# Reading an Antibody Interface on a Bacterial Transcriptional Repressor

## The target and its site

The target is a transcriptional repressor from *Criibacterium bergeronii*; the chain shown may be one domain of it. Proteins of this class turn genes down.

Target sequence: MDKSEVIGLIKKDKKRLTKAKLLIIDYFEDNTDFVDVNTVCEFIGSFADVTTIYRNLEYLEQIGYLELYMRDDKRWYRKKEDYEAHEHYITCKICGKKELLHFCPFTNLENKDIKDFDVKEHIFELIGICNSCRNNKNEK

The site combines two surfaces. Helices supply a greasy patch (L22, L23, F43) beside charged residues (K3, K19, D26, E29, D30, E42) and Y27. Loops add N31, G45, S46 and F47. A binder here must satisfy oily and acidic neighbors at once.

The binder is an antibody Fv with two chains, VH and VL, each numbered sequentially from its first residue.

Starting binder, VH and VL: VH: EVQLQQSGPELVKPGASVKMSCKASGYTSDRTFMNWVKQSHGKSLEWIGRIYPSLEFVFYNQKFKGKATLTVDKSSRTAHMELRSLTSADSALYFCVRSSPGRPVVLLYWGQGTTVTVSS VL: DILLTQSPAILSVSPGERVSFSCRASQSVGSSLHWYQQRTNGSPRLVIKYANTLDSGIPSRFSGSGSGTDFTLSINSVESEDIADYYCQQSGNTPYTFGGGTKLEIK

This is the structural model for those sequences.
């Protein structure tokens, strides 16, 4: 779902295009990683309070623009991707360097291994240590 | 890499206004905040505010509301700051600072600064 | 506004020594504290972001630690190119604020 599609859905739901909604949408158009709510609050600043930001993130997830992942007792959001069009990354936990994975594990998953669910989405990311950061560790 | 080129030094009289510019070279996104920072007497740093060029939303430090006006010309990728009603307290070095992508609070790319001297 | 107090005002050390810069916040900023280096006649340069994360291109002799109100920037073996003023900056609350700086000198 692109920016114009999500704006169309908001209007169809008869919701206001607030500064907070526009800033959140622009943030996730350029930032494809999972981010916690605190990072979104840093981006929004004083244009909305924390309660409004939580409500907007929840709404954007409900209409299918964002996807939610629960990790470390935090809510993490990213732009929801179509399985056929999305990309997966490995991230260095020390420096934050990201590299594209050239595969999606869902495309190799047989649905018969998941019997009681209709899989609508998946979340997959690798976390490691890049060679640069690993070499610095090994030298000391 | 992003380089920020700021306009040259300004010598101005009390009560006047000055408008300085900050132009980005290299690849930049209009979805990244441009910040402005004042440095007085070579040490004291103060955050003035930031502008989000894509939507032209501005947030000011309350201390600088009415003193500073932040604008952007998206076609030329040039940010501007106007200071009005200048006094000797406004004599300082003014930086434009582009935030890190995705992390607007991380002040990553700094311009060289524009010196403003307000002389009586 | 959150007050950041840096101490000491001046650090004088010999080449190769370890040095530590202190920054104390008047209230908690979590991990939203960043460190900058400014050489004479230069612009500030990001060194450490989010208390402990080294920025790209910064030498590994630099490190950061702390959370909440007490933060430390360290250089484990000072080099002559490290002569500069060092500033902390918080982003936990608006307006963002800076510390008063610590000058590093080499004896």
């Amino acid at each position: 779902m692109d920016k114009s599609e999500v704006i169309g859905l908001i209007k169809k739901d008869k919701k206001r295009l607030t500064k907070a909604k526009l800033l959140i949408i622009d943030y996730f158009e350029d930032n494809t990683d999972f981010v916690d709510v605190n990072t979104v609050c840093e981006f929004i600043g004083s244009f909305a309070d924390v309660t409004t930001i939580y409500r907007n993130l929840e709404y954007l997830e409900q209409i299918g623009y964002l996807e939610l992942y629960m990790r470390d007792d935090k809510r993490w959001y990213r732009k929801k991707e179509d399985y056929e069009a999305h990309e997966h990354y490995i991230t260095c936990k020390i420096c934050g360097k990201k590299e594209l994975l050239h595969f999606c594990p869902f495309t190799n998953l047989e649905n018969k291994d998941i019997k009681d669910f209709d899989v609508k989405e998946h979340i997959f990311e690798l976390i490691g240590i890049c060679n640069s950061c690993r070499n610095n560790k090994n030298e000391k | 890499e992003v380089q920020l080129q700021q306009s040259g030094p300004e010598l101005v009289k009390p009560g006047a206004s000055v408008k300085m510019s900050c132009k980005a070279s290299g690849y930049t996104s209009d979805r990244t905040f441009m910040n402005w920072v004042k440095q007085s007497h070579g040490k004291s740093l103060e955050w003035i505010g930031r502008i989000y060029p894509s939507l032209e939303f501005v947030f000011y430090n309350q201390k600088f509301k009415g003193k500073a006006t932040l604008t952007v010309d998206k076609s030329s990728r040039t940010a501007h700051m106007e200071l009005r009603s200048l006094t000797s307290a406004d004599s300082a070095l003014y930086f434009c600072v582009r935030s890190s992508p995705g992390r607007p609070v991380v002040l990553l790319y700094w311009g060289q600064g524009t010196t403003v001297t307000v002389s009586s | 506004d959150i007050l950041l107090t840096q101490s000491p005002a001046i650090l004088s050390v010999s080449p190769g020594e370890r040095v530590s810069f202190s920054c104390r916040a008047s209230q908690s900023v979590g991990s939203s504290l960043h460190w900058y280096q400014q050489r004479t006649n230069g612009s500030p340069r990001l060194v450490i972001k989010y208390a402990n994360t080294l920025d790209s291109g910064i030498p590994s002799r630099f490190s950061g630690s702390g959370s909440g109100t007490d933060f430390t920037l360290s250089i484990n073996s000072v080099e002559s190119e490290d002569i500069a003023d060092y500033y902390c900056q918080q982003s936990g609350n608006t307006p963002y604020t800076f510390g008063g700086g610590t000058k590093l000198e080499i004896k």

In the starting model, VH does most of the work. R31 in CDR-H1 forms salt bridges with the target's D26 and D30, and F33 packs on F43. In CDR-H2, Y52 packs on L23, D26 and F43 and hydrogen-bonds to D26, while L55, F57 and F59 cover L22, L23, K19, S46 and F47. VL contributes Y50, which hydrogen-bonds to E42.

Both the structures and the outcomes are computed, not measured: the effect of each sequence change is inferred from how a structure prediction model scores the interface. Whether any of these designs binds in reality is unknown.

Each design below is compared with the parent sequence, meaning the best version so far.

## CDR-H1, CDR-H2 and the tip of CDR-H3

The first design combines three VH replacements: R31N, F33L and P101G. In the parent sequence, R31 pairs with the target's acidic D26 and D30, though it also sits near K3, a like charge. F33 packs on F43, and P101 only grazes N31.

With R31N, F33L and P101G, the binder likely ranks far below the parent sequence, which stays unchanged. The model gives no dependable placement for the variant, so its new contacts cannot be read. One plausible factor is charge: asparagine cannot form arginine's salt bridges. The three replacements are not separated, however.

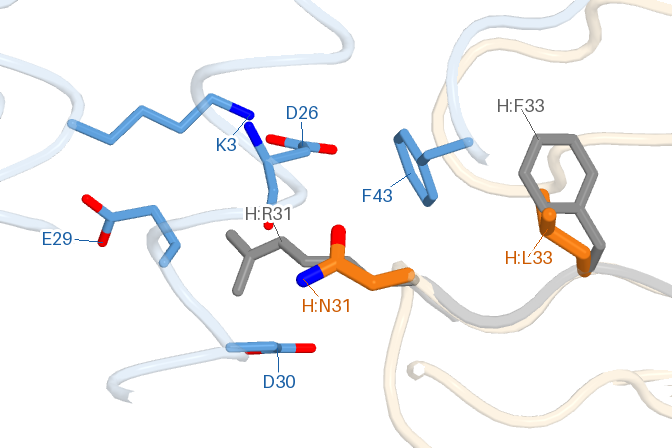
Close-up of VH R31N and F33L laid onto the earlier pose, with the old side chains gray, the new ones orange, and the target's K3, D26, E29, D30 and F43 blue. Only one of the repeated predictions is pictured each time, with dashes for its possible hydrogen bonds; a bond that most other predictions lack is treated as absent in the text.

The next design makes VH L55I, P101A and V105A together. L55 packs on the target's L22 and L23, P101 lies near N31, and V105 packs on E42.

Of the two, the parent sequence is the better predicted binder, by a wide margin, and it is kept. Again the variant's pose is too uncertain to interpret. Alanine at 105 offers less surface than valine, which may contribute, but the design cannot assign the loss to any one position.

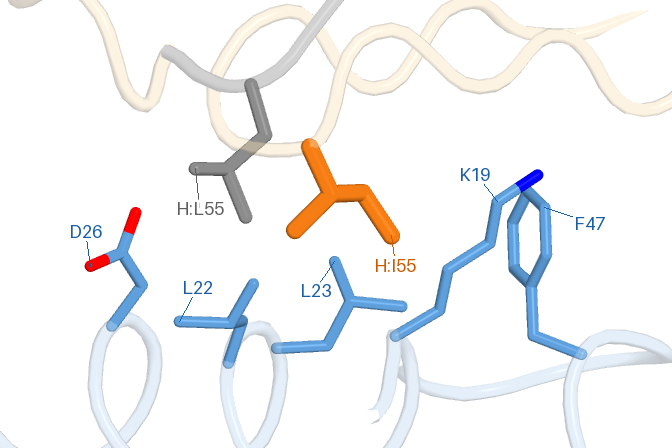
Close-up of VH L55I laid onto the earlier pose, with the target's K19, L22, L23, D26 and F47 drawn.

Now consider VH F33M, Y52L and F59N. F33 packs on the target's F43. Y52 packs on L23, D26 and F43 and hydrogen-bonds to D26. F59 packs on S46 and F47.

Together, these replacements make predicted binding far weaker, and the parent sequence stands. No reliable interface emerges from the model. All three aromatic rings are gone, and with Y52 goes a side chain able to hydrogen-bond to D26, so a loss of both packing and polar contact is a reasonable inference.

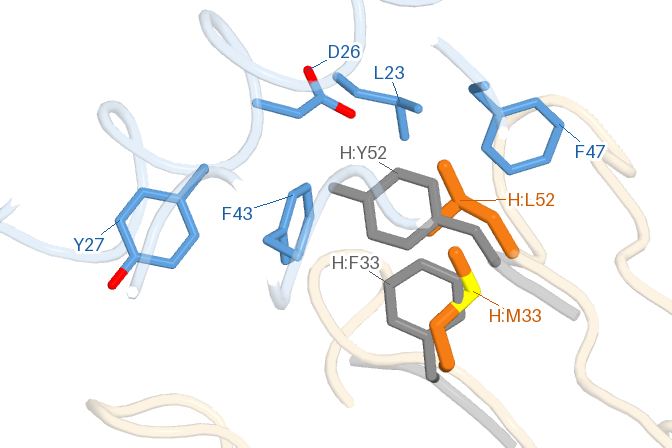
Close-up of VH Y52L and F33M laid onto the earlier pose, with the target's L23, D26, Y27, F43 and F47 drawn.

## CDR-H2 over the helices

This design has a single replacement, VH L55Y. The leucine packs on the target's L22 and L23 and makes no polar contact.

With L55Y, the binder likely ranks far above the parent sequence, so Y55 is carried forward. The tyrosine packs on L22 and D26 and hydrogen-bonds to K3 and D26. Hydrogen bonds from S29 to D30 and from S54 to D26 disappear. The likely reason for the gain is that tyrosine pairs a large ring with a polar hydroxyl, suiting a spot where greasy and charged residues meet.

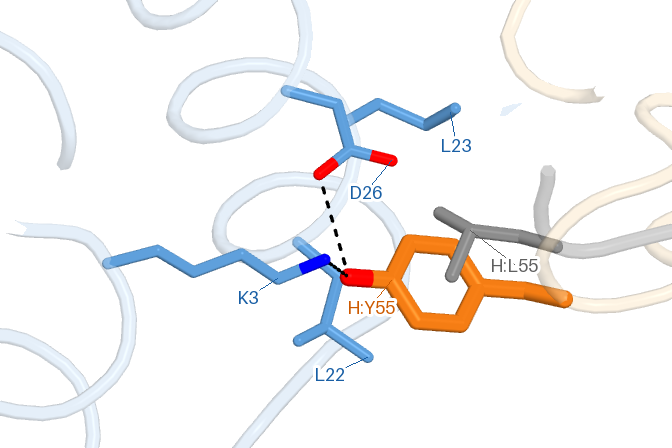
Close-up of VH L55Y, with the target's K3, L22, L23 and D26 drawn.

Position 52 is next, alone: VH Y52P. The tyrosine still packs on the target's L23, D26 and F43 and hydrogen-bonds to D26.

Of the parent sequence and the Y52P variant, the better predicted binder is the parent sequence, by far, and it is retained. The variant has no trustworthy pose. Proline lacks both the aromatic ring and the hydroxyl, which probably accounts for much of the drop.

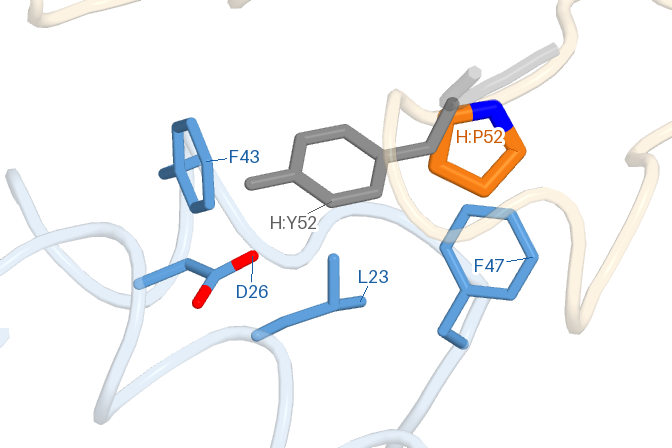
Close-up of VH Y52P laid onto the earlier pose, with the target's L23, D26, F43 and F47 drawn.

## The charged and aromatic edges

Here VH R31N and R103L join VL Y50F. R31 makes salt bridges with the target's D26 and D30, R103 makes one with E42, and VL Y50 both packs on and hydrogen-bonds to E42.

The trio makes predicted binding weaker, and the parent sequence remains. N31 does find hydrogen bonds, to D30 and to the backbone of D26, but L103 has no lasting contact and F50 only brushes E42. Elsewhere, S29 and R50 gain hydrogen bonds to D30 and S46, P101 packs on D30, and Y52 loses its packing on F43. Losing two positive charges opposite acidic residues is a likely contributor, though the three effects remain mixed.

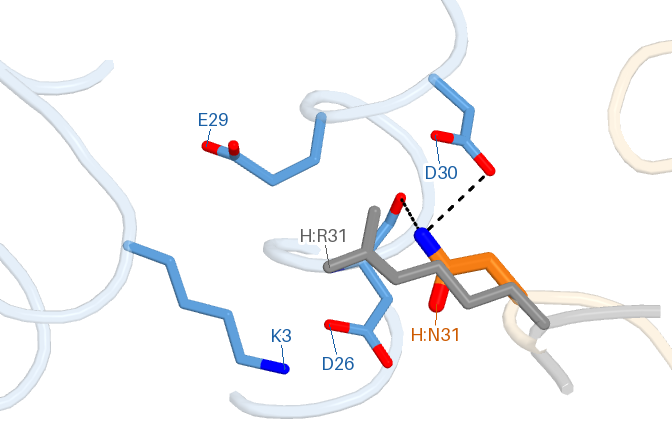
Close-up of VH R31N, with the target's K3, D26, E29 and D30 drawn.

The following design carries VH F33L, F57L and V105I. F33 now packs on the target's F43 and F47, F57 on K19, L22, L23 and F47, and V105 on E42.

With these replacements, the binder likely ranks far below the parent sequence, which is unchanged. Its pose is not well enough defined to list contacts. Two aromatic rings become smaller aliphatic groups, so reduced packing is a fair suspicion, without showing which position matters most.

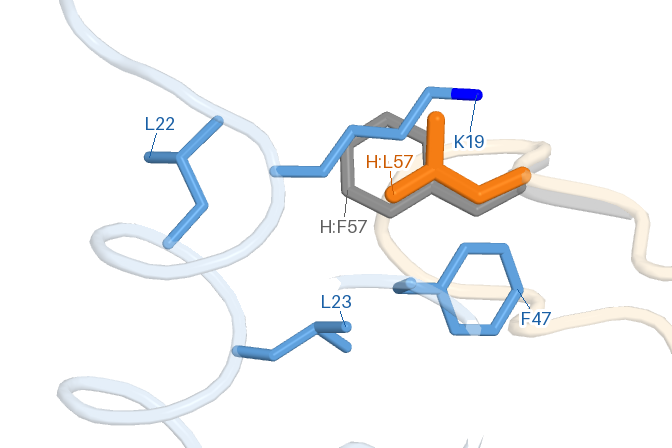
Close-up of VH F57L laid onto the earlier pose, with the target's K19, L22, L23 and F47 drawn.

VH Y52F is a narrower test, since it keeps the ring and removes only the hydroxyl. In the parent sequence, that tyrosine packs on the target's L23, D26 and F43 and hydrogen-bonds to D26.

Of the two, the parent sequence is again the better predicted binder, by a large margin, and Y52 stays. F52 keeps all three packing contacts but loses the hydrogen bond, while S29 gains one to D30. The missing polar contact with D26 is the most direct explanation.

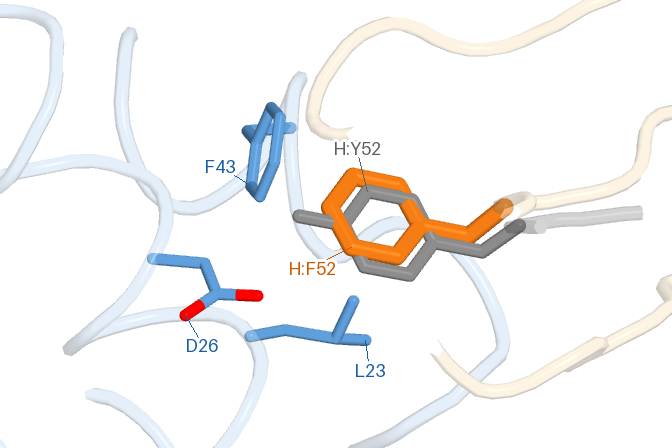
Close-up of VH Y52F, with the target's L23, D26 and F43 drawn.

At VH position 57, the single replacement is F57W. The phenylalanine packs on the target's K19, L22, L23 and F47.

F57W makes predicted binding weaker, so F57 is kept. The tryptophan touches the same four residues, but Y55 loses its hydrogen bond to D26. Tryptophan's extra bulk may disturb its neighbor; the direct contacts at 57 do not explain the result.

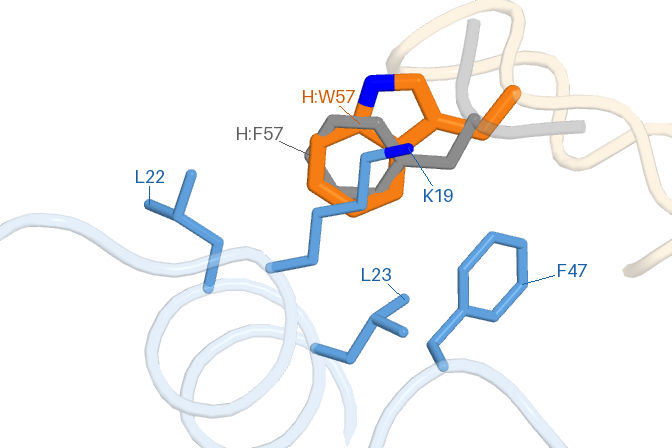
Close-up of VH F57W, with the target's K19, L22, L23 and F47 drawn.

The same replacement now comes with two more: VH F57W, F59W and R103D. F59 packs on the target's S46 and F47, and R103 forms a salt bridge with E42.

With this set, the binder likely ranks alongside the parent sequence, which is retained. W57 keeps the old contacts, and W59 packs on L23 and F47 and hydrogen-bonds to the backbone of I44. D103 has no stable partner. R50 gains a hydrogen bond to the backbone of F43, and VL S32 gains one to E42; Y55 loses its bond to D26, and VL Y50 its packing on E42. Gains and losses may offset each other, but the combination cannot apportion them.

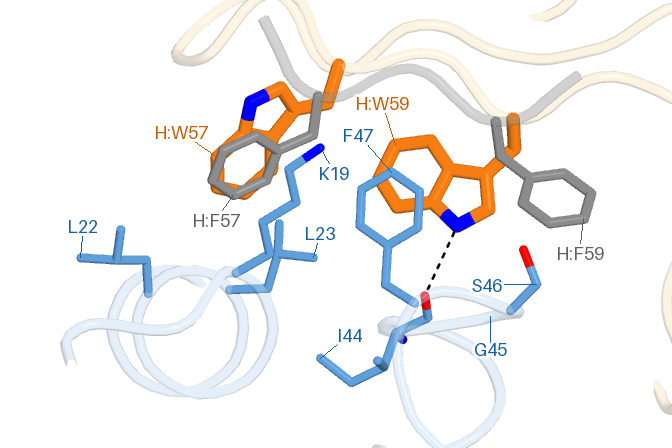
Close-up of VH F57W and F59W, with the target's K19, L22, L23, I44, G45, S46 and F47 drawn.

## CDR-H3 and the light chain

This design makes VH P101K and G102L with VL S32Y. P101 and VL S32 have no settled contact with the target, and G102 lies only lightly against Y27, N31 and F43.

Of the parent sequence and this variant, the better predicted binder is the variant, and all three replacements are carried forward. K101 packs on D30, L102 packs on Y27 and N31, and VL Y32 packs on and hydrogen-bonds to E42. Larger side chains plausibly fill space that was little used, though the credit is shared.

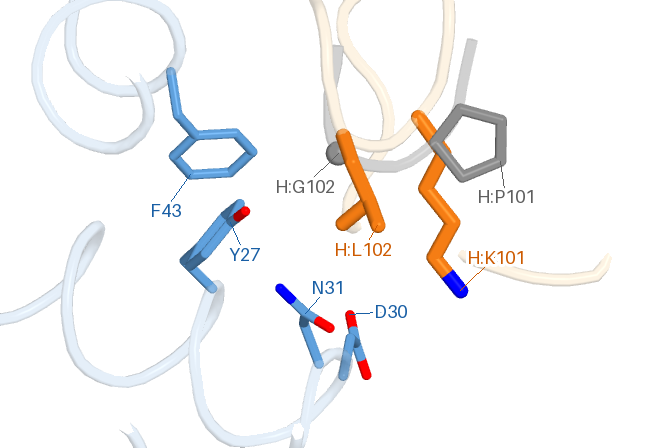
Close-up of VH G102L and P101K, with the target's Y27, D30, N31 and F43 drawn.

Next come VH R50T, L102N and R103N. R50 rests lightly near the target's F43 to F47 stretch, L102 packs on Y27 and N31, and R103 forms a salt bridge with E42.

Together they make predicted binding far weaker, and the parent sequence is kept. T50 packs on F47, but N102 and N103 hold no steady contact. Y55, F59 and VL T94 pick up packing on K3, K19 and F47, respectively, while F33 and Y52 lose packing on F43, and F57 on F47. Swapping a greasy and a charged side chain for neutral polar ones probably hurts, but the shares are unknown.

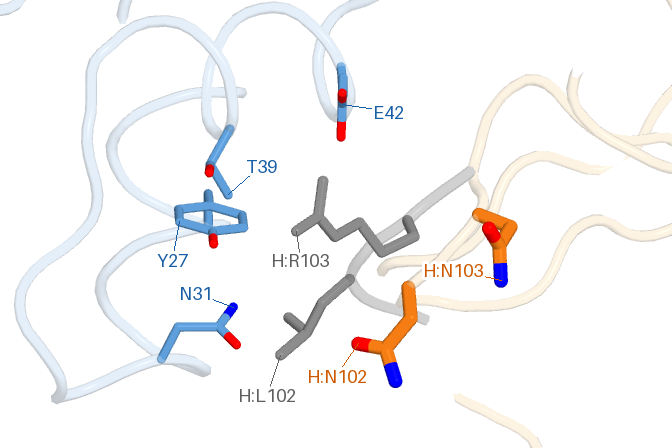
Close-up of VH L102N and R103N, with the target's Y27, N31, T39 and E42 drawn.

The next set is VH S54A with VL N93S and T94D. S54 skims the target's D26, VL N93 has no defined contact, and VL T94 hydrogen-bonds to S46.

With these three, the binder likely ranks above the parent sequence, and all are carried forward. Yet the interface hardly changes: A54 still skims D26, S93 remains without a contact, and D94 keeps the hydrogen bond to S46. The contacts do not explain the improvement.

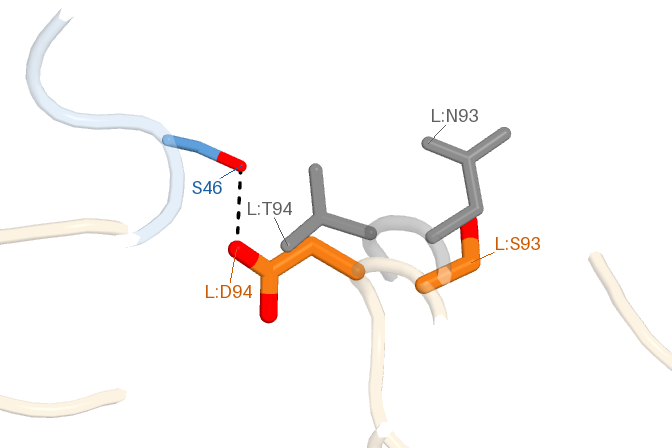
Close-up of VL T94D and N93S, with the target's S46 drawn.

## CDR-H1 and CDR-H2 revisited

VH R31E, F33G and K101R come together here. R31 bridges to the target's D26 and D30, F33 packs on F43 and F47, and K101 packs on D30.

Of the two, the parent sequence is by far the better predicted binder, and it stays. The variant's placement is too doubtful to yield contacts. Glutamate at 31 would put a negative charge near D26 and D30, a likely source of repulsion, although losing the ring at 33 may matter too.

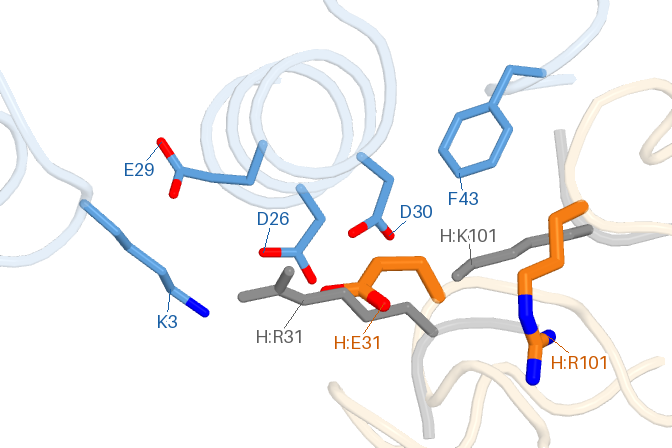
Close-up of VH R31E and K101R laid onto the earlier pose, with the target's K3, D26, E29, D30 and F43 drawn.

Another triple changes VH F33Y, Y52T and Y55F. F33 packs on the target's F43 and F47. Y52 packs on L23, D26 and F43 and hydrogen-bonds to D26. Y55 hydrogen-bonds to K3 and D26 and packs on L22 and D26.

This combination makes predicted binding far weaker, so the parent sequence holds. No firm pose is available. T52 lacks an aromatic ring and F55 lacks a hydroxyl, so lost packing and polar contact are both plausible, but not separable.

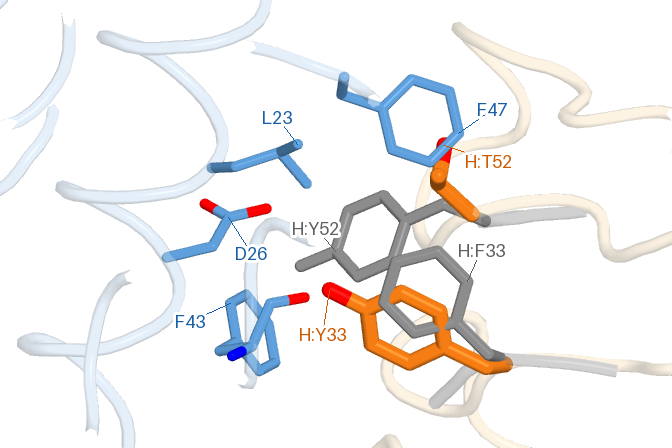
Close-up of VH F33Y and Y52T laid onto the earlier pose, with the target's L23, D26, F43 and F47 drawn.

VH Y52R tests position 52 alone. Its tyrosine has the same packing on the target's L23, D26 and F43, and the same hydrogen bond to D26.

With Y52R, the binder likely ranks far below the parent sequence, which keeps Y52. The model offers no secure view of the arginine's contacts. A positive charge might seem welcome near D26, but arginine lacks the aromatic ring that packs beside L23 and F43, a likely reason for the drop.

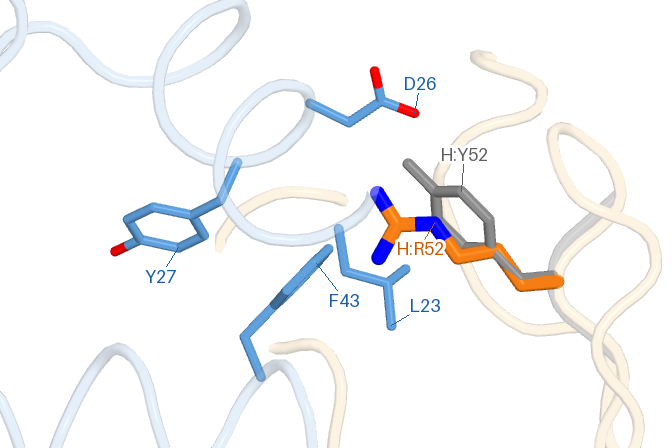
Close-up of VH Y52R laid onto the earlier pose, with the target's L23, D26, Y27 and F43 drawn.

VH Y52F is tried again, now on the updated parent sequence. The tyrosine's contacts with the target's L23, D26 and F43 are as before.

Of the two, the better predicted binder is the parent sequence, by a plain margin, so Y52 stays. F52 retains the packing and loses the hydrogen bond to D26, again the likeliest cause.

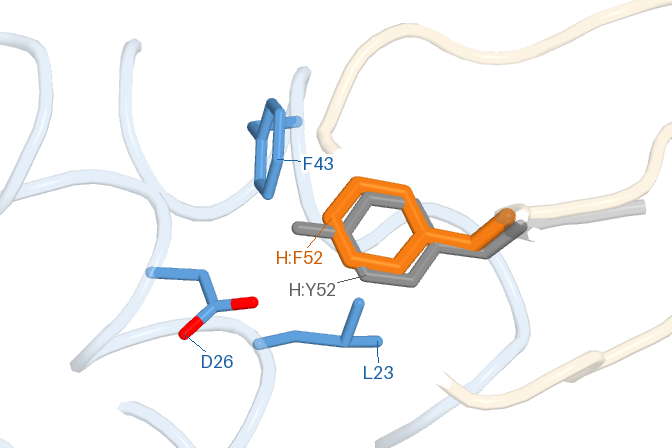
Close-up of VH Y52F, with the target's L23, D26 and F43 drawn.

The best design overall therefore carries VH L55Y, S54A, P101K and G102L, with VL S32Y, N93S and T94D. It is predicted to rank far above the starting binder, and its modelled interface is confident.

Best design, VH and VL: VH: EVQLQQSGPELVKPGASVKMSCKASGYTSDRTFMNWVKQSHGKSLEWIGRIYPAYEFVFYNQKFKGKATLTVDKSSRTAHMELRSLTSADSALYFCVRSSKLRPVVLLYWGQGTTVTVSS VL: DILLTQSPAILSVSPGERVSFSCRASQSVGSYLHWYQQRTNGSPRLVIKYANTLDSGIPSRFSGSGSGTDFTLSINSVESEDIADYYCQQSGSDPYTFGGGTKLEIK

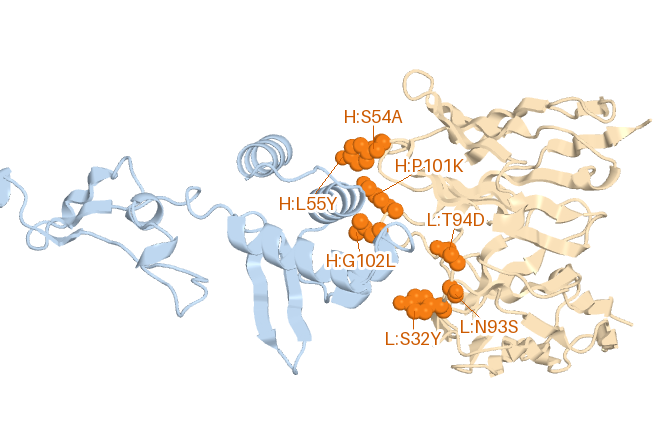
The whole final complex, with the target pale blue, the binder pale orange, and the side chains that differ from the start shown as orange spheres.

## What this target wants from a binder

The clearest lessons come from single replacements. At VH 52, the predictions favor tyrosine: its ring packs on the target's L23 and F43, and its hydroxyl can serve D26. Phenylalanine, proline and arginine all fare worse there. At VH 55, tyrosine is strongly favored over leucine, combining packing on L22 with hydrogen bonds to K3 and D26. At VH 57, phenylalanine is preferred to tryptophan when that change is made alone.

Other preferences are less certain, because the replacements came in groups. The predictions favor keeping R31 opposite D26 and D30, and F33 against F43 and F47. An aromatic at VH 59 suits the S46 and F47 edge; tryptophan appears tolerable in one combination. V105 is best left alone, since neither group that changes it does well.

In CDR-H3, K101 and L102 belong to a favorable set, reaching D30 and the Y27 and N31 surface. R103 offers a charge match for E42, but one combination without it holds level, so it is not shown to be essential. In VL, tyrosines at 32 and 50 both address E42, and D94 keeps a hydrogen bond to S46.

What the predictions advise against is removing rings from the CDR-H2 center, stripping the hydroxyl from Y52, or placing negative charge near D26 and D30. A good candidate pairs aromatic packing with polar groups that answer the acidic rim.